Mutational analysis of a nanobody designed against YtxJ

The target was the bacillithiol system redox-active protein YtxJ from Bacillales, or possibly one domain of it: MVMSKIETEEQFNELLKEDTFLLFKHSVTCPVSAEAFEQYERYILENEQLKTAYLAVQEARPLSNYVAETFDVKHQSPQAILFKSGKPAWNESHWRITYDSLSKAITE

The starting binder was a nanobody of 123 residues: QVQLVESGGGLAKPGGSLRLSCVATGTITSIEYMGWYRQAPGKDRELVAEISSDGVTKYADSVKGRFTISRDDAKNAVYLQMSDLKSEDTAVYYCNILQPLEPDDEDNYGLYWGQGTRVTVSS

Folding the sequences together gives this model.
């Protein structure tokens, strides 16, 4: 499994050094987030070289806020944010996070 | 809870027009997004148009310039004006809404779908 759960700015900033890094903001109590998380899990299982991590918004609120503020990406949960060369290149939220939307963002 | 009822589907000729309506009833908190999706036989459900509470719209490339989404927050309604209809627009059209489960909830959302209304475009 190439996915890790992160909680700190240090963990996030280390992953941000990668050429391509996918962050998933997960709301652990939200049914919409659970469905999006299944799509994310399926994608990463089939794309094991992708550097990725998720945070649980209820457990890592300071990190979630840091990401939104630092990169000017309006907070959503669930939310997927693709970073390329340390900068946000794409994001999507809610039911729009699917295997296909992740695949298109990462490969195109 | 939340019920979505679509109306306005039917049969149209190529080049014709239809107007779809969708009304949300039940426990409405603060509808953040409203949208229209469609599903043709044997195909996946796809975005047609969506509109945010701030009025920001997004359209599928295949319908840009032909379809217009609008919302009426007083009625909790979303509309799709379809013009210059083509045979490839034939599908079941579904509305959806996204809203917080509780007022001011930033973490928990509900996504609700209508039952669909059929649009058939044939010569």
């Amino acid at each position: 499994m190439v996915m890790s759960k992160i909680e700190t700015e240090e963990q996030f900033n280390e992953l941000l050094k990668e050429d391509t890094f996918l962050l998933f903001k997960h709301s652990v109590t939200c049914p919409v987030s659970a469905e999006a998380f299944e799509q994310y899990e399926r994608y990463i299982l089939e794309n094991e070289q992708l550097k990725t991590a998720y945070l649980a918004v209820q457990e890592a609120r300071p990190l979630s806020n840091y990401v939104a503020e630092t990169f000017d990406v309006k907070h959503q949960s669930p939310q997927a944010i693709l970073f390329k060369s340390g900068k946000p290149a794409w994001n999507e939220s809610h039911w729009r996070i699917t295997y296909d939307s992740l695949s298109k963002a990462i490969t195109e | 809870q939340v019920q979505l009822v679509e109306s306005g589907g039917g049969l149209a000729k190529p080049g014709g027009s239809l107007r779809l309506s969708c009304v949300a009833t039940g426990t409405i908190t603060s509808i953040e997004y409203m949208g229209w999706y469609r599903q043709a036989p044997g195909k996946d459900r796809e975005l047609v148009a969506e509109i945010s509470s701030d009025g920001v719209t997004k359209y599928a490339d295949s319908v840009k310039g032909r379809f217009t989404i609008s919302r009426d927050d007083a009625k909790n309604a979303v509309y799709l004006q379809m013009s210059d209809l083509k045979s490839e627009d034939t599908a079941v059209y579904y509305c959806n809404i996204l809203q917080p489960l509780e007022p001011d909830d930033e973490d928990n959302y509900g996504l609700y779908w209508g039952q669909g209304t059929r649009v058939t475009v044939s010569s």

Both chains were numbered sequentially, without an antibody numbering scheme. The site comprised target loops carrying Ser27, Thr29, Cys30, Lys74 to Ser77 and His94 to Arg96, with neighbouring helix and strand residues. The binder gathered Tyr33, Tyr37, Leu98 and Leu111 around target Trp95, while its Glu50, Lys58 and Asp107 formed salt bridges with target Arg96, Glu92 and Arg61, respectively. All structures and effects came from comparing computer predictions, and none was measured. Each mutant was built on and compared with the best design so far, termed the reference.

The first mutant combined N96Y, Y109S and L111W in CDR3. Binder Asn96 had grazed target Trp95, Tyr109 had rested on His94, and Leu111 on Trp95. Predicted binding after these mutations was reduced. No reliable pose emerged, possibly because two larger side chains crowded Trp95.

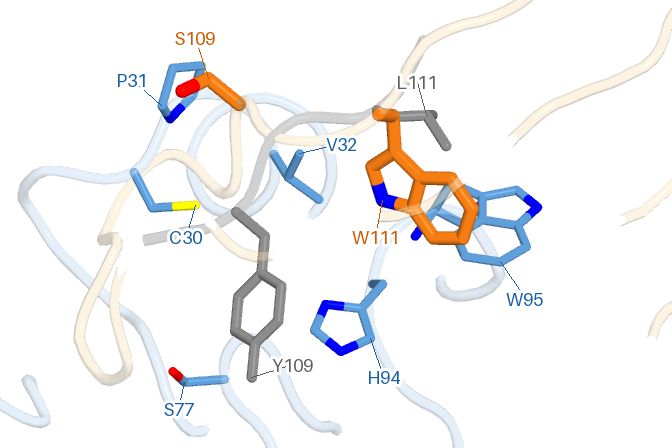
L111W and Y109S laid onto the reference pose, with old side chains gray, new ones orange and target residues, including His94 and Trp95, blue. The close-ups each come from a single predicted structure, whose polar contacts are dashed; only those that persist from model to model count as bonds in the text.

The next mutant carried E50G in CDR2 with E106W and L111Y in CDR3. Glu50 had paired with target Arg96, Glu106 had brushed His75 and Ser77, and Leu111 had lain against Trp95. Together they pushed predicted binding sharply downward. The complex could not be modelled with confidence; the removed salt bridge and the added bulk were both plausible causes.

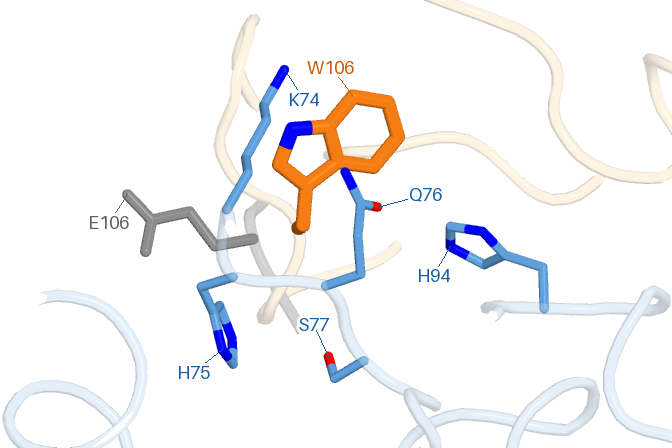
E106W beside target Lys74 to Ser77 and His94.

Y109T alone replaced the CDR3 tyrosine that lay on target His94. The model indicated that adopting it would improve binding, and it entered the reference. Thr109 only skimmed target Cys30, Pro31, Val32 and His94, but binder Asp107 gained hydrogen bonds to His75 and Ser77. The smaller residue probably let the loop seat its aspartate better.

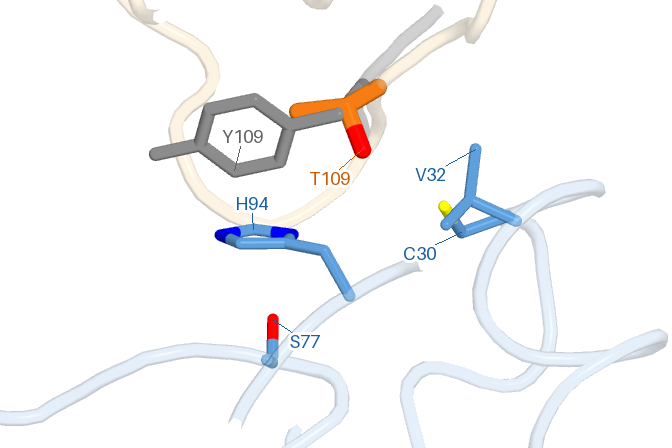
Y109T among target Cys30, Val32, Ser77 and His94.

Y33F in CDR1 was then combined with N96G and T109A. Tyr33 had packed against target Trp95, while Asn96 and Thr109 made only light contacts. Predicted binding after these mutations was greatly reduced. No dependable pose remained. The lost tyrosine hydroxyl or a more flexible CDR3 might have been responsible, but the effects could not be separated.

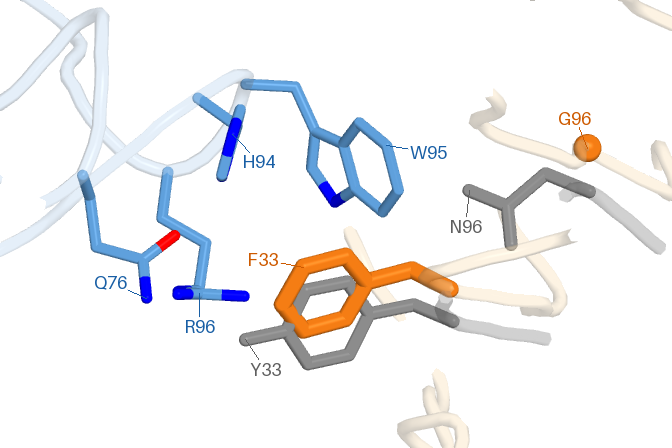
Y33F and N96G near target Gln76, His94, Trp95 and Arg96.

V56T altered a CDR2 valine with no persistent target contact. It moved predicted binding upward and was carried forward. Threonine, similar in shape but more polar, also stayed clear of the target, so the contacts did not explain the gain.

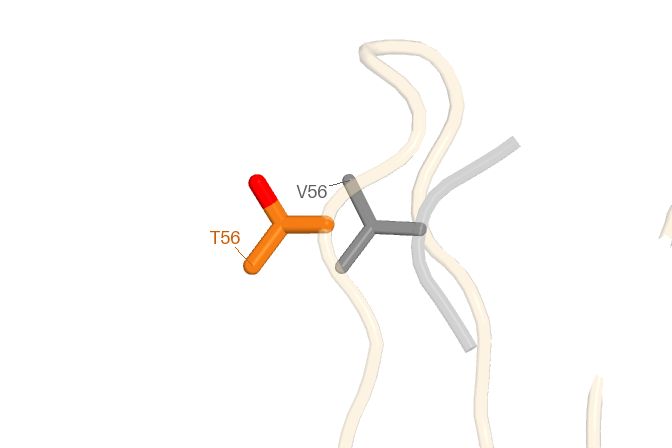
V56T, with no target residue close enough to show.

E106L replaced the CDR3 glutamate that brushed target His75 and Ser77. Adopting it would, by prediction, leave binding about the same, and it was not kept. Leucine retained only a faint contact with Ser77, suggesting that the charge at this peripheral position mattered little.

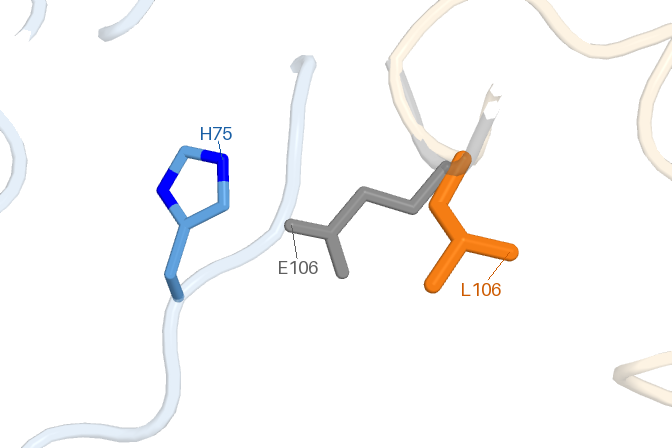
E106L beside target His75.

E32L removed a CDR1 carboxylate in marginal contact with target Lys74. Predicted binding afterwards was essentially unchanged, and the reference stood. Leucine made no lasting contact, so the glutamate had probably been too loosely associated with the lysine to contribute much.

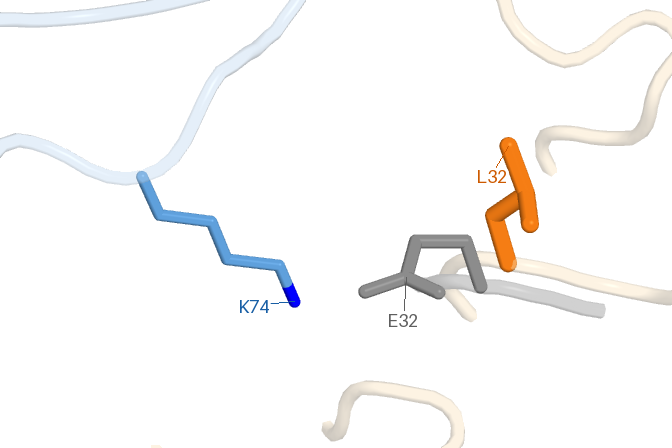
E32L near target Lys74.

The following mutant joined N96Y, L98I and E106T. Asn96 had grazed target Trp95, Leu98 had nestled against Val32, His94 and Trp95, and Glu106 had brushed His75 and Ser77. The combination drove predicted binding downward. Tyr96 packed on Trp95 and hydrogen-bonded to target Arg96, but Ile98 kept only His94, and Thr106 just reached Ser77. Binder Tyr33 shifted from Trp95 to His94, Arg45 met Trp95, and Asp44 approached the like-charged target Asp100. Hydrogen bonds from binder Tyr37 to Trp95 and Asn108 to Thr29 disappeared. The new contacts apparently came at the cost of the established arrangement.

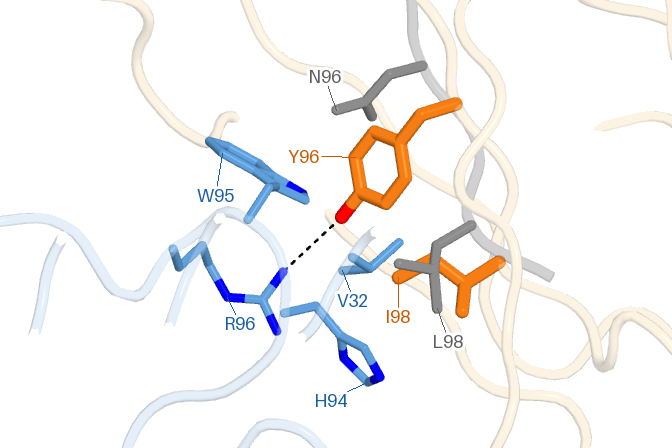
L98I and N96Y against target Val32, His94, Trp95 and Arg96.

S30R changed a CDR1 serine that had no steady contact with the target. Were the binder to take it on, little change in binding would be expected, and it was set aside. Arginine found no partner either, and binder Leu101 lost its packing on target Pro31 without evident cost.

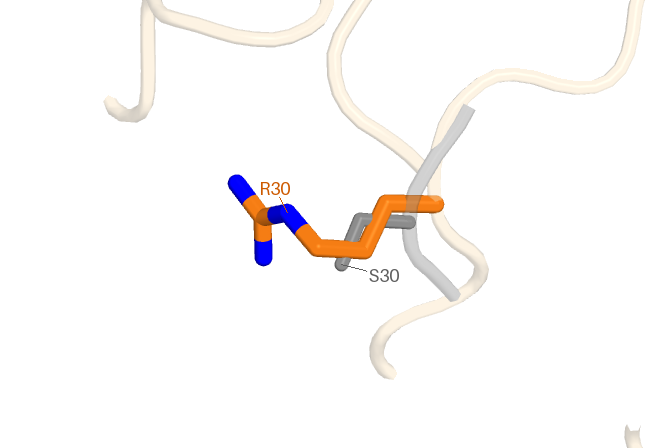
S30R, with no target residue near enough to draw.

D104G removed a CDR3 side chain that did not engage the target. Predicted binding after the mutation was about the same, and the reference was retained. Glycine likewise made no contact, and this part of the loop seemed to tolerate its flexibility.

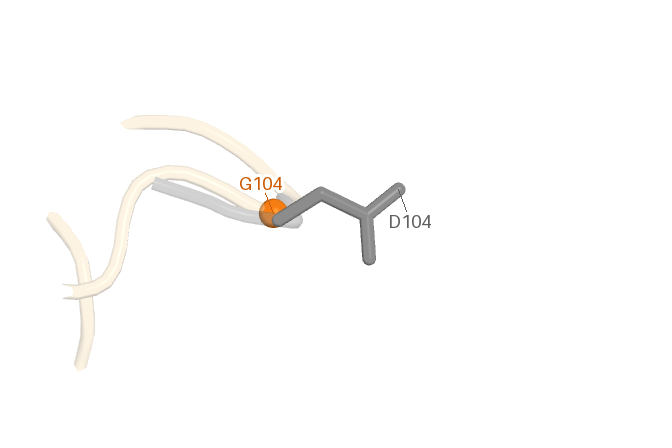
D104G, with no target residue in range.

Y33D, D107S and N108S were introduced together. In the reference, Tyr33 packed on target Trp95 and hydrogen-bonded to Gln76. Asp107 paired with Arg61 and hydrogen-bonded to His75, Ser77 and, through a backbone interaction, Ser27. Asn108 lay against and hydrogen-bonded to Thr29 and the Cys30 backbone. The mutations sent predicted binding steeply downward. No credible pose was found, probably because aromatic packing and a polar network were disrupted at once.

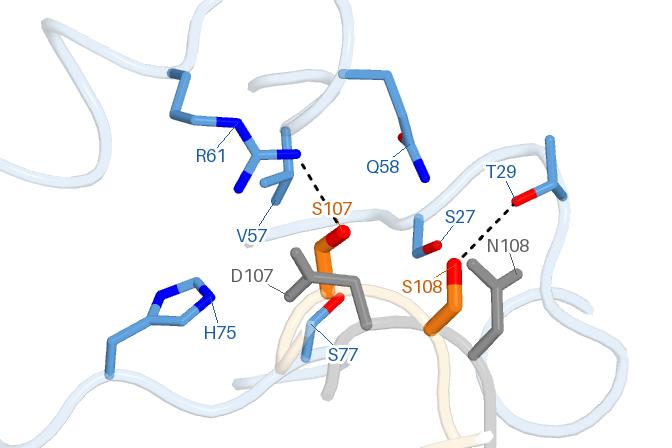
D107S and N108S near target Ser27, Thr29, Arg61, His75 and Ser77.

L98Y enlarged the CDR3 leucine lodged against target Val32, His94 and Trp95. Adopting it would bring a large predicted loss of binding. The mutant could not be placed reliably, suggesting that the space suited to leucine could not hold a longer, rigid ring with a hydroxyl.

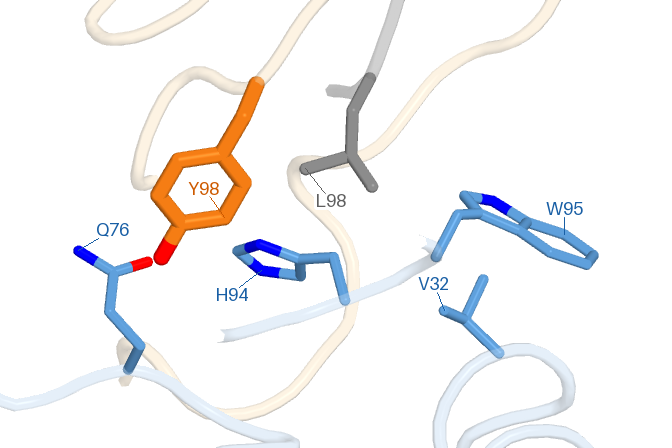
L98Y among target Val32, Gln76, His94 and Trp95.

D107K reversed the charge of the CDR3 aspartate held by target Ser27, Arg61, His75 and Ser77. Predicted binding after this single mutation was severely reduced. No trustworthy pose was obtained. Lysine would face a like charge at Arg61 and could not accept hydrogen bonds as the carboxylate did, which probably explained the loss.

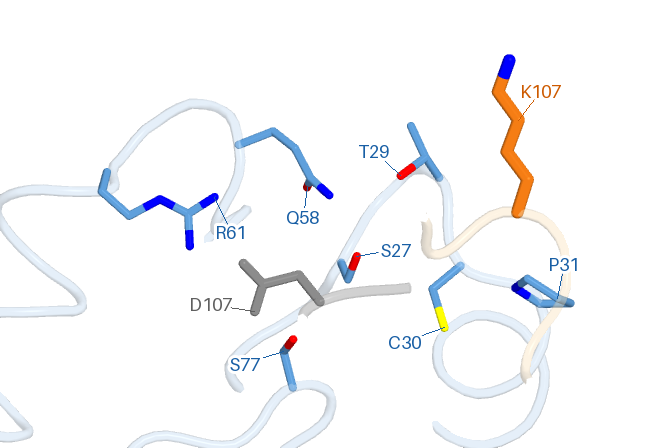
D107K laid onto the reference pose near target Ser27, Arg61 and Ser77.

G110F added a ring to a CDR3 glycine that just reached target Val32. It pushed predicted binding downward. Phe110 did pack on target Pro31, but the loop may have needed the small size or backbone freedom of glycine more than that contact.

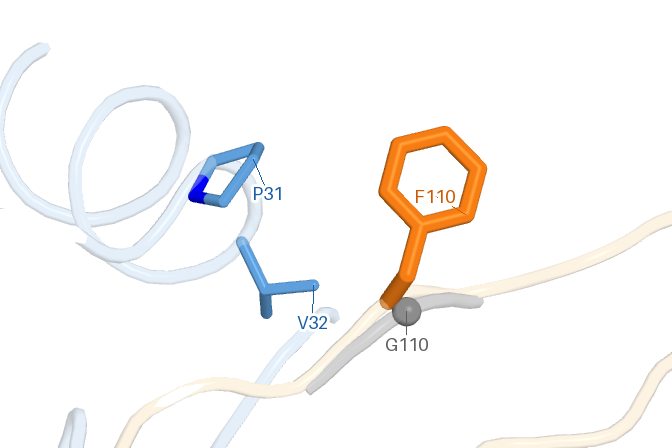
G110F beside target Pro31 and Val32.

Another mutant combined S30R in CDR1, D54E in CDR2 and P100E in CDR3, none of the original residues having held a target contact. Were the binder to take on all three, the predicted result would be better binding, and they entered the reference. Binder Arg30 and Glu100 remained unengaged, whereas Glu54 formed a salt bridge with target Lys74. The longer reach of glutamate offered a likely explanation, particularly as S30R alone had been neutral, but D54E was not separated from P100E.

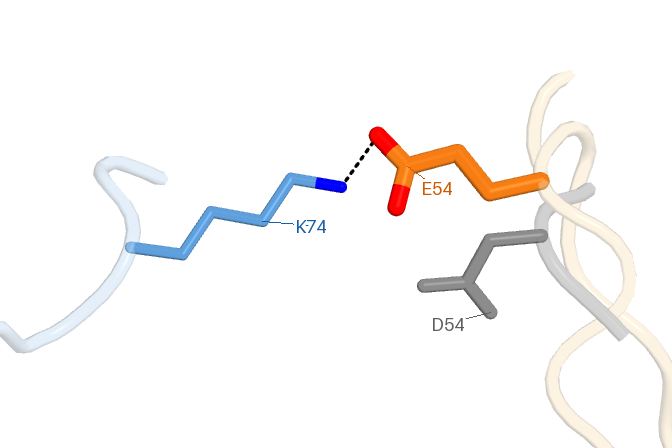
D54E beside target Lys74.

N96L replaced the CDR3 asparagine that grazed target Trp95. Predicted binding after the mutation was improved, and it was kept. Leu96 packed against the indole, probably supplying nonpolar surface that asparagine lacked. Tyrosine and glycine here had appeared only in unfavourable combinations, which was consistent with, but did not establish, a preference for moderate size.

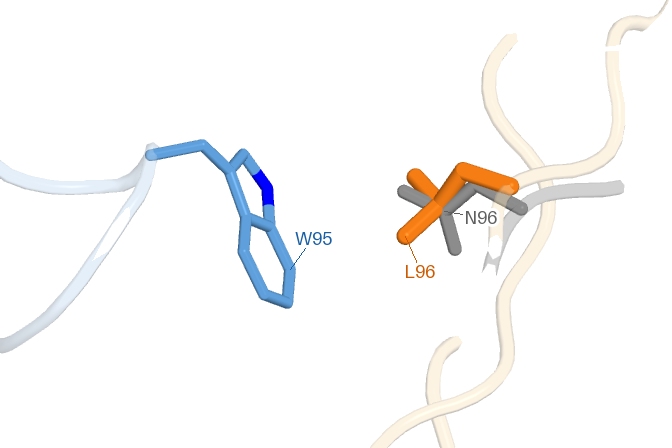
N96L against target Trp95.

The best design overall carried S30R, D54E, V56T, N96L, P100E and Y109T. It had a confidently modelled interface and far better predicted binding than the start.

Its sequence was: QVQLVESGGGLAKPGGSLRLSCVATGTITRIEYMGWYRQAPGKDRELVAEISSEGTTKYADSVKGRFTISRDDAKNAVYLQMSDLKSEDTAVYYCLILQELEPDDEDNTGLYWGQGTRVTVSS

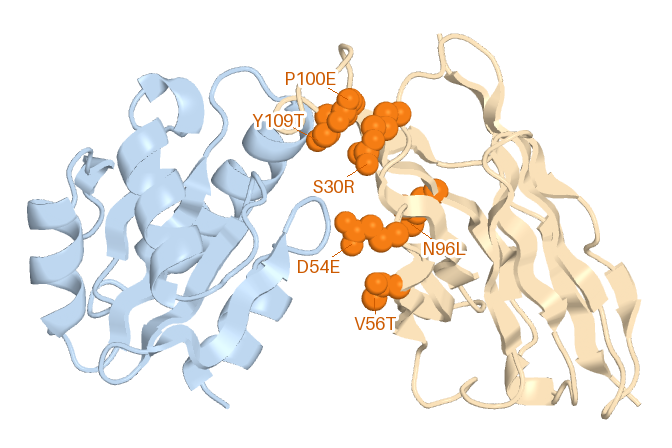
The final complex, with the target pale blue, the binder pale orange and side chains differing from the start as orange spheres.

The predictions favoured a binder that surrounded target Trp95 with closely fitting side chains: leucines at binder positions 96, 98 and 111, and tyrosines at 33 and 37, hydrogen-bonded to target Gln76 and Trp95, respectively. Binder Leu101 added packing on Pro31. They also favoured an aspartate at binder position 107, facing target Arg61, His75 and Ser77, and threonine over tyrosine at nearby 109. Complementary charges completed the modelled interface, with binder Glu50, Glu54 and Lys58 opposite target Arg96, Lys74 and Glu92, although their individual contributions were not isolated. Binder positions 30, 32, 104 and 106 tolerated the single substitutions tried. The clearest features to avoid were a positive charge at binder position 107 and aromatic bulk at 98 or 110, and rings at 96 and 111 were suspect on the weaker evidence of combined mutations.